The target is the AMP-binding protein of Mediterranea massiliensis.

Target sequence: MKKKNDADMLAVIARASNCHAMRPALVLDDRTYTYQELFGLAGSICETLRNLKEDIIGITAENCIETYASILAVLFSGKTYVMLHPDYPAERNCRIARQSGIGLLLYRHCPKFCVNGNRIQL

Starting nanobody sequence: QVQLVESGGGSVQAGGSLRLSCAASGSDFITFYMGWYRQAPGKQRELVAAISLSGRANYADFVKGRFTISRDNAKNTVYLQMNSLKPEDTAVYYCKALVLTIDETLGIKDYWGQGTQVTVSS

Predicted structure:
Amino acid sequence: MKKKNDADMLAVIARASNCHAMRPALVLDDRTYTYQELFGLAGSICETLRNLKEDIIGITAENCIETYASILAVLFSGKTYVMLHPDYPAERNCRIARQSGIGLLLYRHCPKFCVNGNRIQL
Amino acid sequence: QVQLVESGGGSVQAGGSLRLSCAASGSDFITFYMGWYRQAPGKQRELVAAISLSGRANYADFVKGRFTISRDNAKNTVYLQMNSLKPEDTAVYYCKALVLTIDETLGIKDYWGQGTQVTVSS
């Protein structure tokens, strides 16, 4: 169940992108990404997700812009995301995926675990 | 609400050039993608070119380097430069935008322009 405050926070982030497109949105390691870069990638993922019937989307938690853009894209698309963590044992991630009903996995780097359903490398 | 207004269509001889423009206007929105579709009489509407918020462009195979898409984010305007036009390029050209709406209800939605006629004579 999605909390009410998550929707309000999402709108705040979207407005920040509209008002501050060229300002820093994320700092990952020594790289700085603007709102335009983040939302550009999120928009590309939204375009991909719109044509797919899967409603429950797995996202591999990698500390990269693709992970954050995927979270935004899934939420903007009105879908549900489930985080899978590469540092978990593979059986744990498989169990989470199975119990959550994930039909699609988004990832940047090939995961060491398997899930049922489709996979899209970002 | 978001509105898309196309301009720049018209008639040219084969080998000629045209530049189409499409401006998005409204309050509290982000255009994730803007692009051009075309529809000739009796045919299905088909993608010509699209460009993301970050400036990444993709083109239909039939374009073969003849058309160039670009956008001005400050003006929320997309352009299609069409060179080396052929009679088979004759169609109504429609602007499309994938838009994140923020003001009323947060979500993604397609917006279409009214279309502008391009006619290429031999």
């Amino acid at each position: 169940m999605k909390k009410k405050n998550d929707a309000d926070m999402l709108a705040v982030i979207a407005r920040a992108s509209n008002c501050h497109a060229m300002r820093p949105a994320l700092v990952l390691d020594d790289r700085t990404y603007t709102y335009q870069e983040l939302f550009g990638l999120a928009g590309s993922i939204c375009e991909t997700l719109r044509n797919l019937k899967e409603d429950i989307i797995g996202i591999t938690a990698e500390n990269c812009i693709e992970t954050y853009a995927s979270i935004l894209a899934v939420l903007f698309s009105g879908k549900t995301y489930v985080m899978l963590h590469p540092d978990y044992p593979a059986e744990r991630n498989c169990r989470i995926a199975r119990q959550s009903g994930i039909g699609l996995l988004l990832y940047r780097h090939c995961p060491k675990f398997c899930v049922n359903g489709n996979r899209i490398q970002l | 609400q978001v509105q898309l207004v196309e301009s720049g269509g018209g008639s040219v001889q084969a080998g000629g050039s045209l530049r189409l423009s499409c401006a998005a206007s409204g309050s509290d929105f982000i255009t994730f993608y803007m692009g051009w579709y075309r529809q000739a009489p009796g045919k299905q509407r088909e993608l010509v070119a699209a460009i993301s918020l970050s400036g990444r462009a993709n083109y239909a195979d039939f374009v073969k380097g003849r058309f160039t898409i670009s956008r001005d984010n400050a003006k929320n305007t997309v352009y299609l430069q069409m060179n080396s036009l052929k009679p088979e390029d004759t169609a109504v050209y429609y602007c499309k935008a994938l838009v994140l709406t923020i003001d009323e209800t947060l979500g993604i939605k397609d917006y279409w322009g009214q279309g502008t006629q391009v006619t290429v004579s031999s």

All complexes described here were computer models, and the binding outcomes drawn from them are predictions rather than measurements.

## Mutant 1: L100V and K109N

Substituting L100V and K109N in the binder's CDR3 loop was predicted to be severely damaging relative to the starting design. V100 still lay against target F76, as leucine had, while N109 lost the lysine's faint contact with target R50. These small changes did not explain so large a drop.

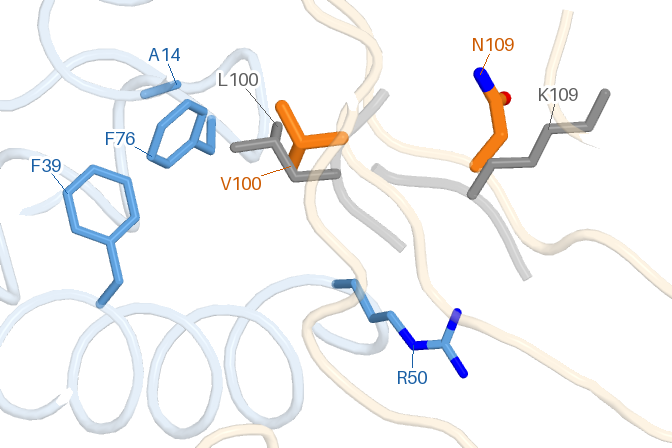
L100V and K109N near target A14, F39, R50 and F76, with old side chains gray, new ones orange and target residues blue. Throughout, dashed lines are the polar contacts of just the one model drawn; the description keeps to bonds found in a majority of the models.

## Mutant 2: D28Y

D28Y, in CDR1, was predicted to be highly damaging. The aspartate had formed a salt bridge with target R15, which the neutral tyrosine only grazed. Losing the charge pair was the likely cause.

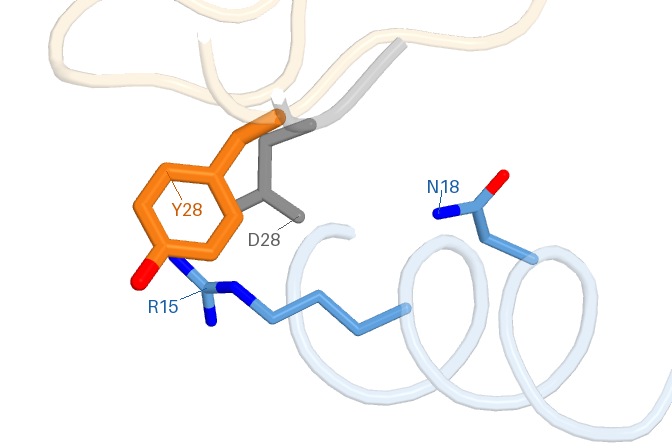
D28Y beside target R15 and N18.

## Mutant 3: F32S and I108L

Together, F32S and I108L were predicted to be very damaging. Binder F32 had rested against target F39, G43, C46 and F76, and binder I108 against target C46, R50 and F76. The mutant could not be placed reliably, so its contacts were unknown. Removing an aromatic ring from a hydrophobic patch was plausibly costly, but neither substitution was tested alone.

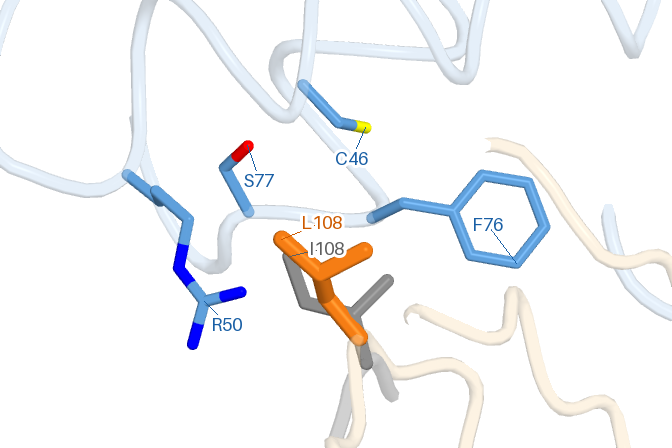
I108L with target C46, R50, F76 and S77.

## Mutant 4: F29V and F32Q

The CDR1 pair F29V and F32Q was predicted to be damaging. V29 lost a marginal contact with target N18, and Q32 retained only target F39 from the patch its predecessor had covered.

Elsewhere, binder Y37 gained a hydrogen bond to target E47, and binder S52 and L53 met target G40 and Q36, respectively. However, binder D28 lost its salt bridge, and binder I30 left target A14 and F39. The new contacts apparently did not make up for the old.

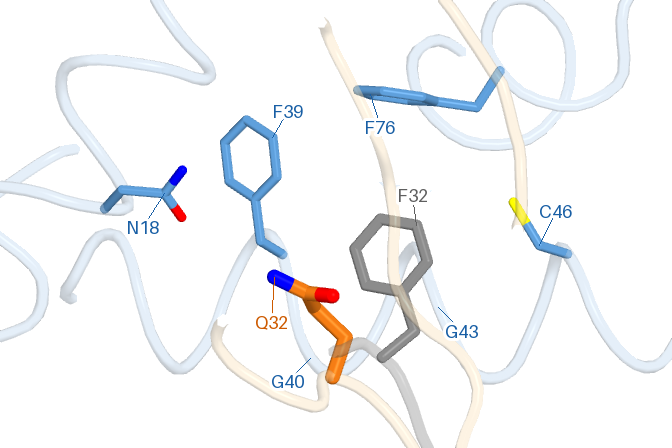
F32Q among target N18, F39, G40, G43, C46 and F76.

## Mutant 5: I108E

I108E was predicted to be severely damaging. Isoleucine had nestled against target C46, R50 and F76. Glutamate kept the C46 contact, formed a salt bridge with R50 and hydrogen-bonded to target S77, but lost F76. Binder L106 also gained contact with target A11. The polar bonds probably could not repay the cost of stripping water from a charged group and giving up hydrophobic packing.

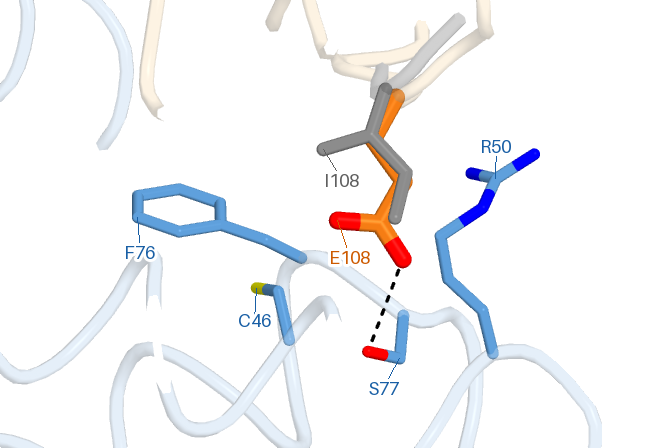
I108E beside target C46, R50, F76 and S77.

## Mutant 6: L98S and D103Y

Combining L98S with D103Y was predicted to be highly damaging, leaving the starting sequence as the best design so far. Binder L98 had leaned on target E47 and R50, whereas binder D103 had only brushed target R15. No dependable model of the mutant complex emerged. Leucine can pack along the carbon stems of charged side chains, which serine may have been too short to do, but D103Y could also have contributed.

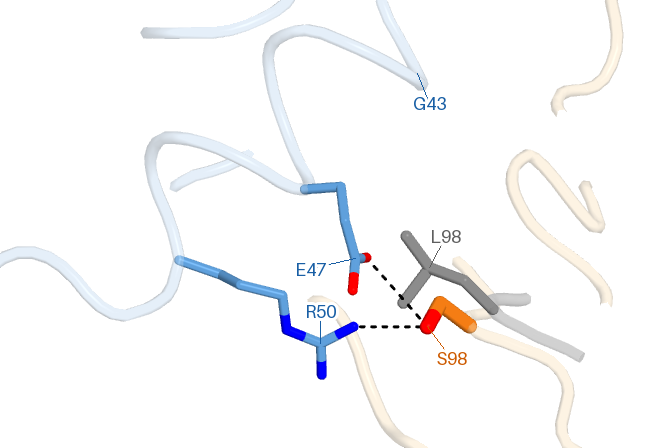
L98S near target G43, E47 and R50.

## Mutant 7: F29I and G107W

F29I with G107W was predicted to be advantageous, and both were carried forward. Binder I29 made a backbone hydrogen bond to target N18, which phenylalanine had scarcely reached. Binder W107 settled against target G78, whereas glycine had only skimmed target F76.

Nearby, binder I108 gained a backbone-to-backbone hydrogen bond with target F76, and binder L106 exchanged target F76 for A11. The benefit may have come from better seating of the loops, though it could not be assigned to either substitution.

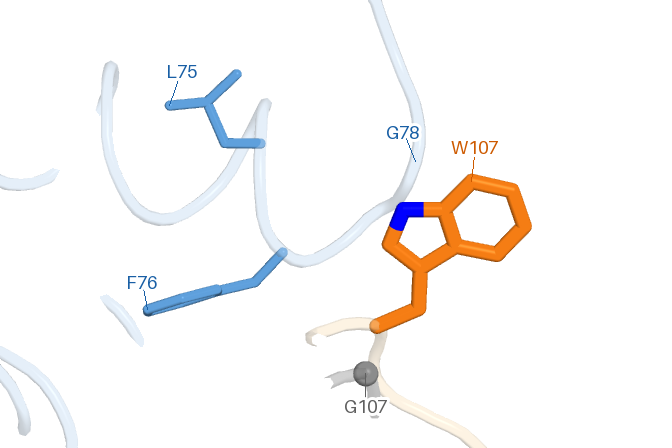
G107W with target L75, F76 and G78.

## Mutant 8: I30L and L106Y

Against the new best design so far, I30L plus L106Y was predicted to be very damaging. L30 kept target F39 but lost A14, and Y106 kept target L10 and A11 but lost A7. Binder I108 also parted from target S77. Both new side chains may have fitted less closely against the small alanines of the target helix.

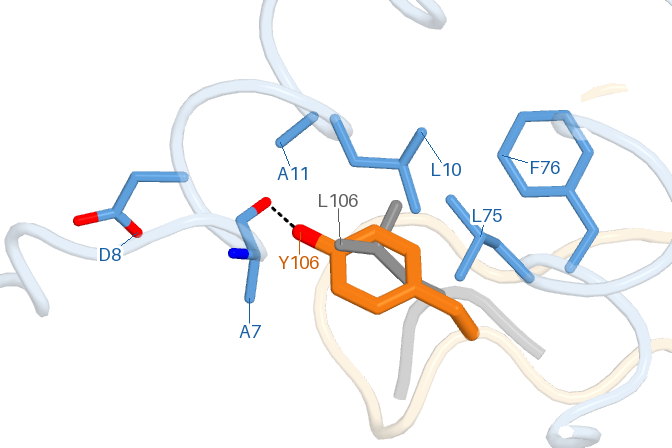
L106Y near target A7, D8, L10, A11, L75 and F76.

## Mutant 9: Y33S

Y33S, in CDR1, was predicted to be advantageous and joined the best design so far. Tyrosine had simply rested against target E47, while serine kept that contact and added a hydrogen bond. Binder L98 also shifted from target C46 to E47. A small hydroxyl-bearing side chain probably suited the carboxylate while leaving room for its neighbours.

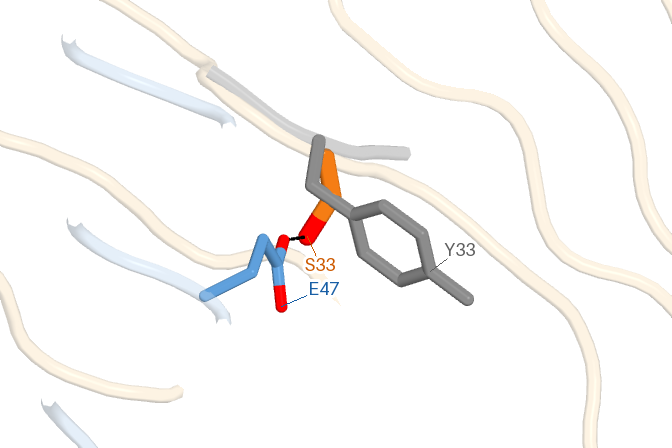
Y33S beside target E47.

## Mutant 10: L53I and I102F

The mutant carrying L53I and I102F was predicted to be severely damaging. In CDR2, leucine's packing against target F39 gave way to glancing contacts with target Q36, F39 and G40. F102 met target A11, A14 and R15 just as isoleucine had, but binder I108 lost target S77. Looser packing at binder position 53 or extra bulk at 102 could have been responsible.

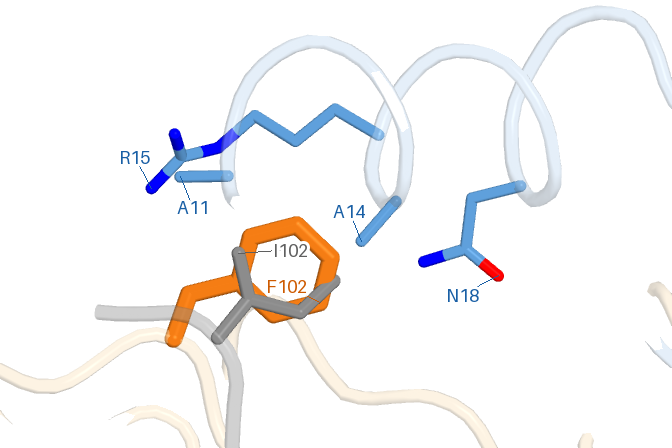
I102F with target A11, A14, R15 and N18.

## Mutant 11: I29L and L53N

I29L and L53N were predicted to be tolerated, but brought no clear gain and were not kept. L29 preserved the hydrogen bond to target N18, as might be expected of a backbone interaction. N53 replaced leucine's packing against target F39 with a hydrogen bond to that residue's backbone, apparently a roughly even trade.

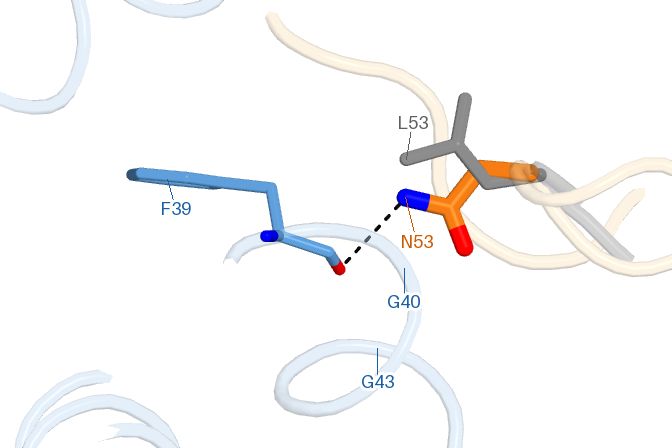
L53N near target F39, G40 and G43.

## Mutant 12: I102T

On its own, I102T was predicted to be highly damaging. Isoleucine had spanned target A11, A14 and R15, while the smaller, more polar threonine reached only A14. Binder L53 gained contact with target G40, yet this seemed a poor return for the hydrophobic coverage lost along the helix.

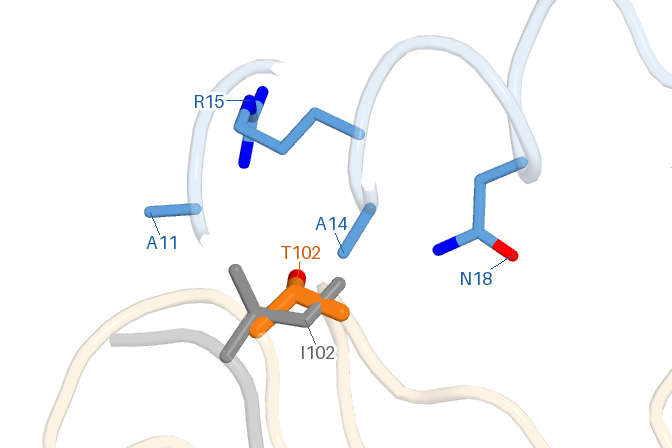
I102T beside target A11, A14, R15 and N18.

## Mutant 13: I29F and W107S

Pairing I29F with W107S was predicted to be tolerated, and the best design so far stayed unchanged. F29 retained the backbone hydrogen bond to target N18. S107 lost tryptophan's contact with target G78 and only grazed target F76, while binder F32 and L53 gained target C46 and G40, respectively.

Neither side chain introduced in mutant 7 therefore seemed essential. Perhaps replacing the flexible glycine had been what mattered, or the new contacts compensated here.

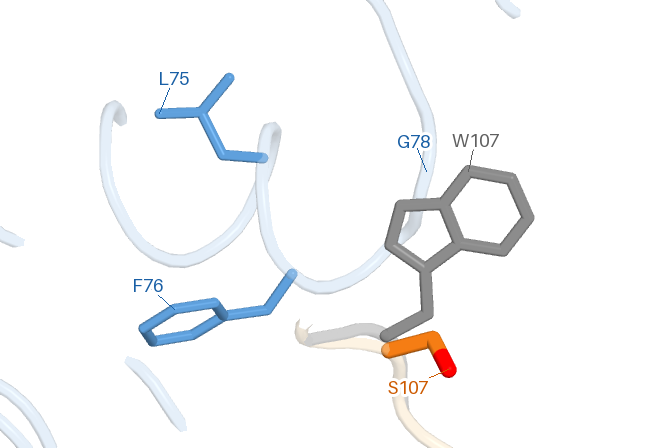
W107S with target L75, F76 and G78.

## Mutant 14: I30L

Tested alone, I30L was predicted to be damaging. As in mutant 8, leucine held target F39 but lost A14, although binder L53 now gained target G40. Isoleucine and leucine differ only in where they branch, so shape appeared to matter here as well as hydrophobicity. The steeper drop in mutant 8 suggested an added cost from L106Y, though that design lacked Y33S.

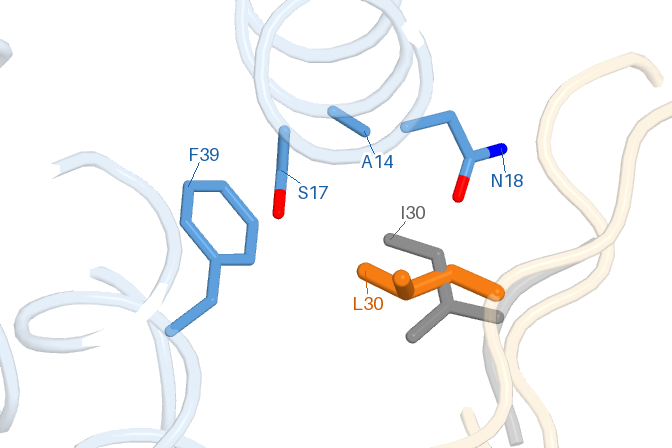
I30L among target A14, S17, N18 and F39.

## Mutant 15: S33W

The substitution S33W was predicted to be damaging. Tryptophan both contacted and hydrogen-bonded to target E47, as serine had, so the contacts did not explain the result. Since serine also outperformed tyrosine, small size was plausibly its advantage.

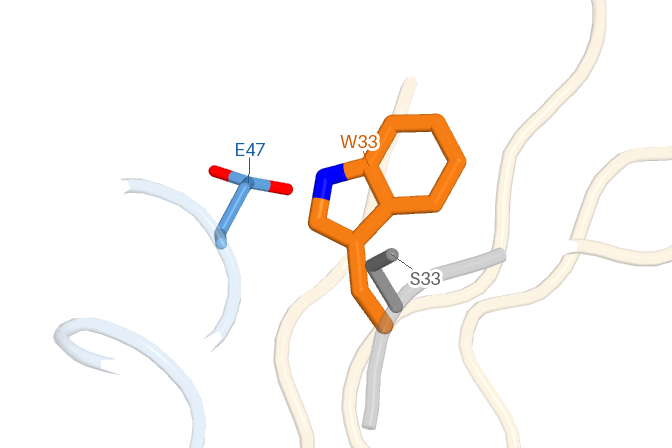
S33W beside target E47.

## The final design

The best design overall was mutant 9, carrying F29I, Y33S and G107W. It was predicted to improve on the starting nanobody, and its interface was modelled with moderate confidence.

Final sequence: QVQLVESGGGSVQAGGSLRLSCAASGSDIITFSMGWYRQAPGKQRELVAAISLSGRANYADFVKGRFTISRDNAKNTVYLQMNSLKPEDTAVYYCKALVLTIDETLWIKDYWGQGTQVTVSS

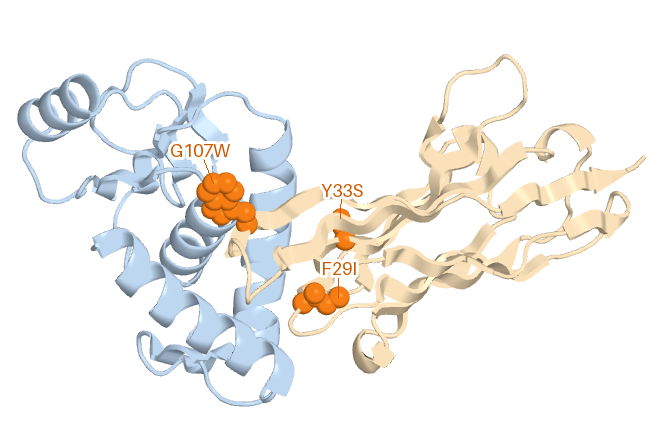
The final complex, with the target pale blue, the binder pale orange and side chains that differ from the start as orange spheres.

## What this target wants from a binder

The predictions favored a hydrophobic core with well-matched shapes. In CDR1, that meant branched I30 across target A14 and F39, and aromatic F32 against target F39, G43 and F76. In CDR3, it meant aliphatic I102 along target A11, A14 and R15, and I108 against target C46, R50, F76 and S77. Binder leucines 98, 100 and 106 completed this surface, although they, like F32, were only changed alongside other residues.

Around the core, the favored design paired acidic binder D28 with target R15 and small, polar binder S33 with target E47. Binder D110 formed a salt bridge with target R50 but was never varied. Binder positions 29, 53 and 107 allowed more choice: in the combinations tried, 29 accepted isoleucine, leucine or phenylalanine, 53 leucine or asparagine, and 107 tryptophan or serine.

The predictions argued against losing the binder's charge at 28, shifting the branch at 30, placing a large aromatic at 33, or putting polar or charged side chains into the core, even where they gained a hydrogen bond or salt bridge.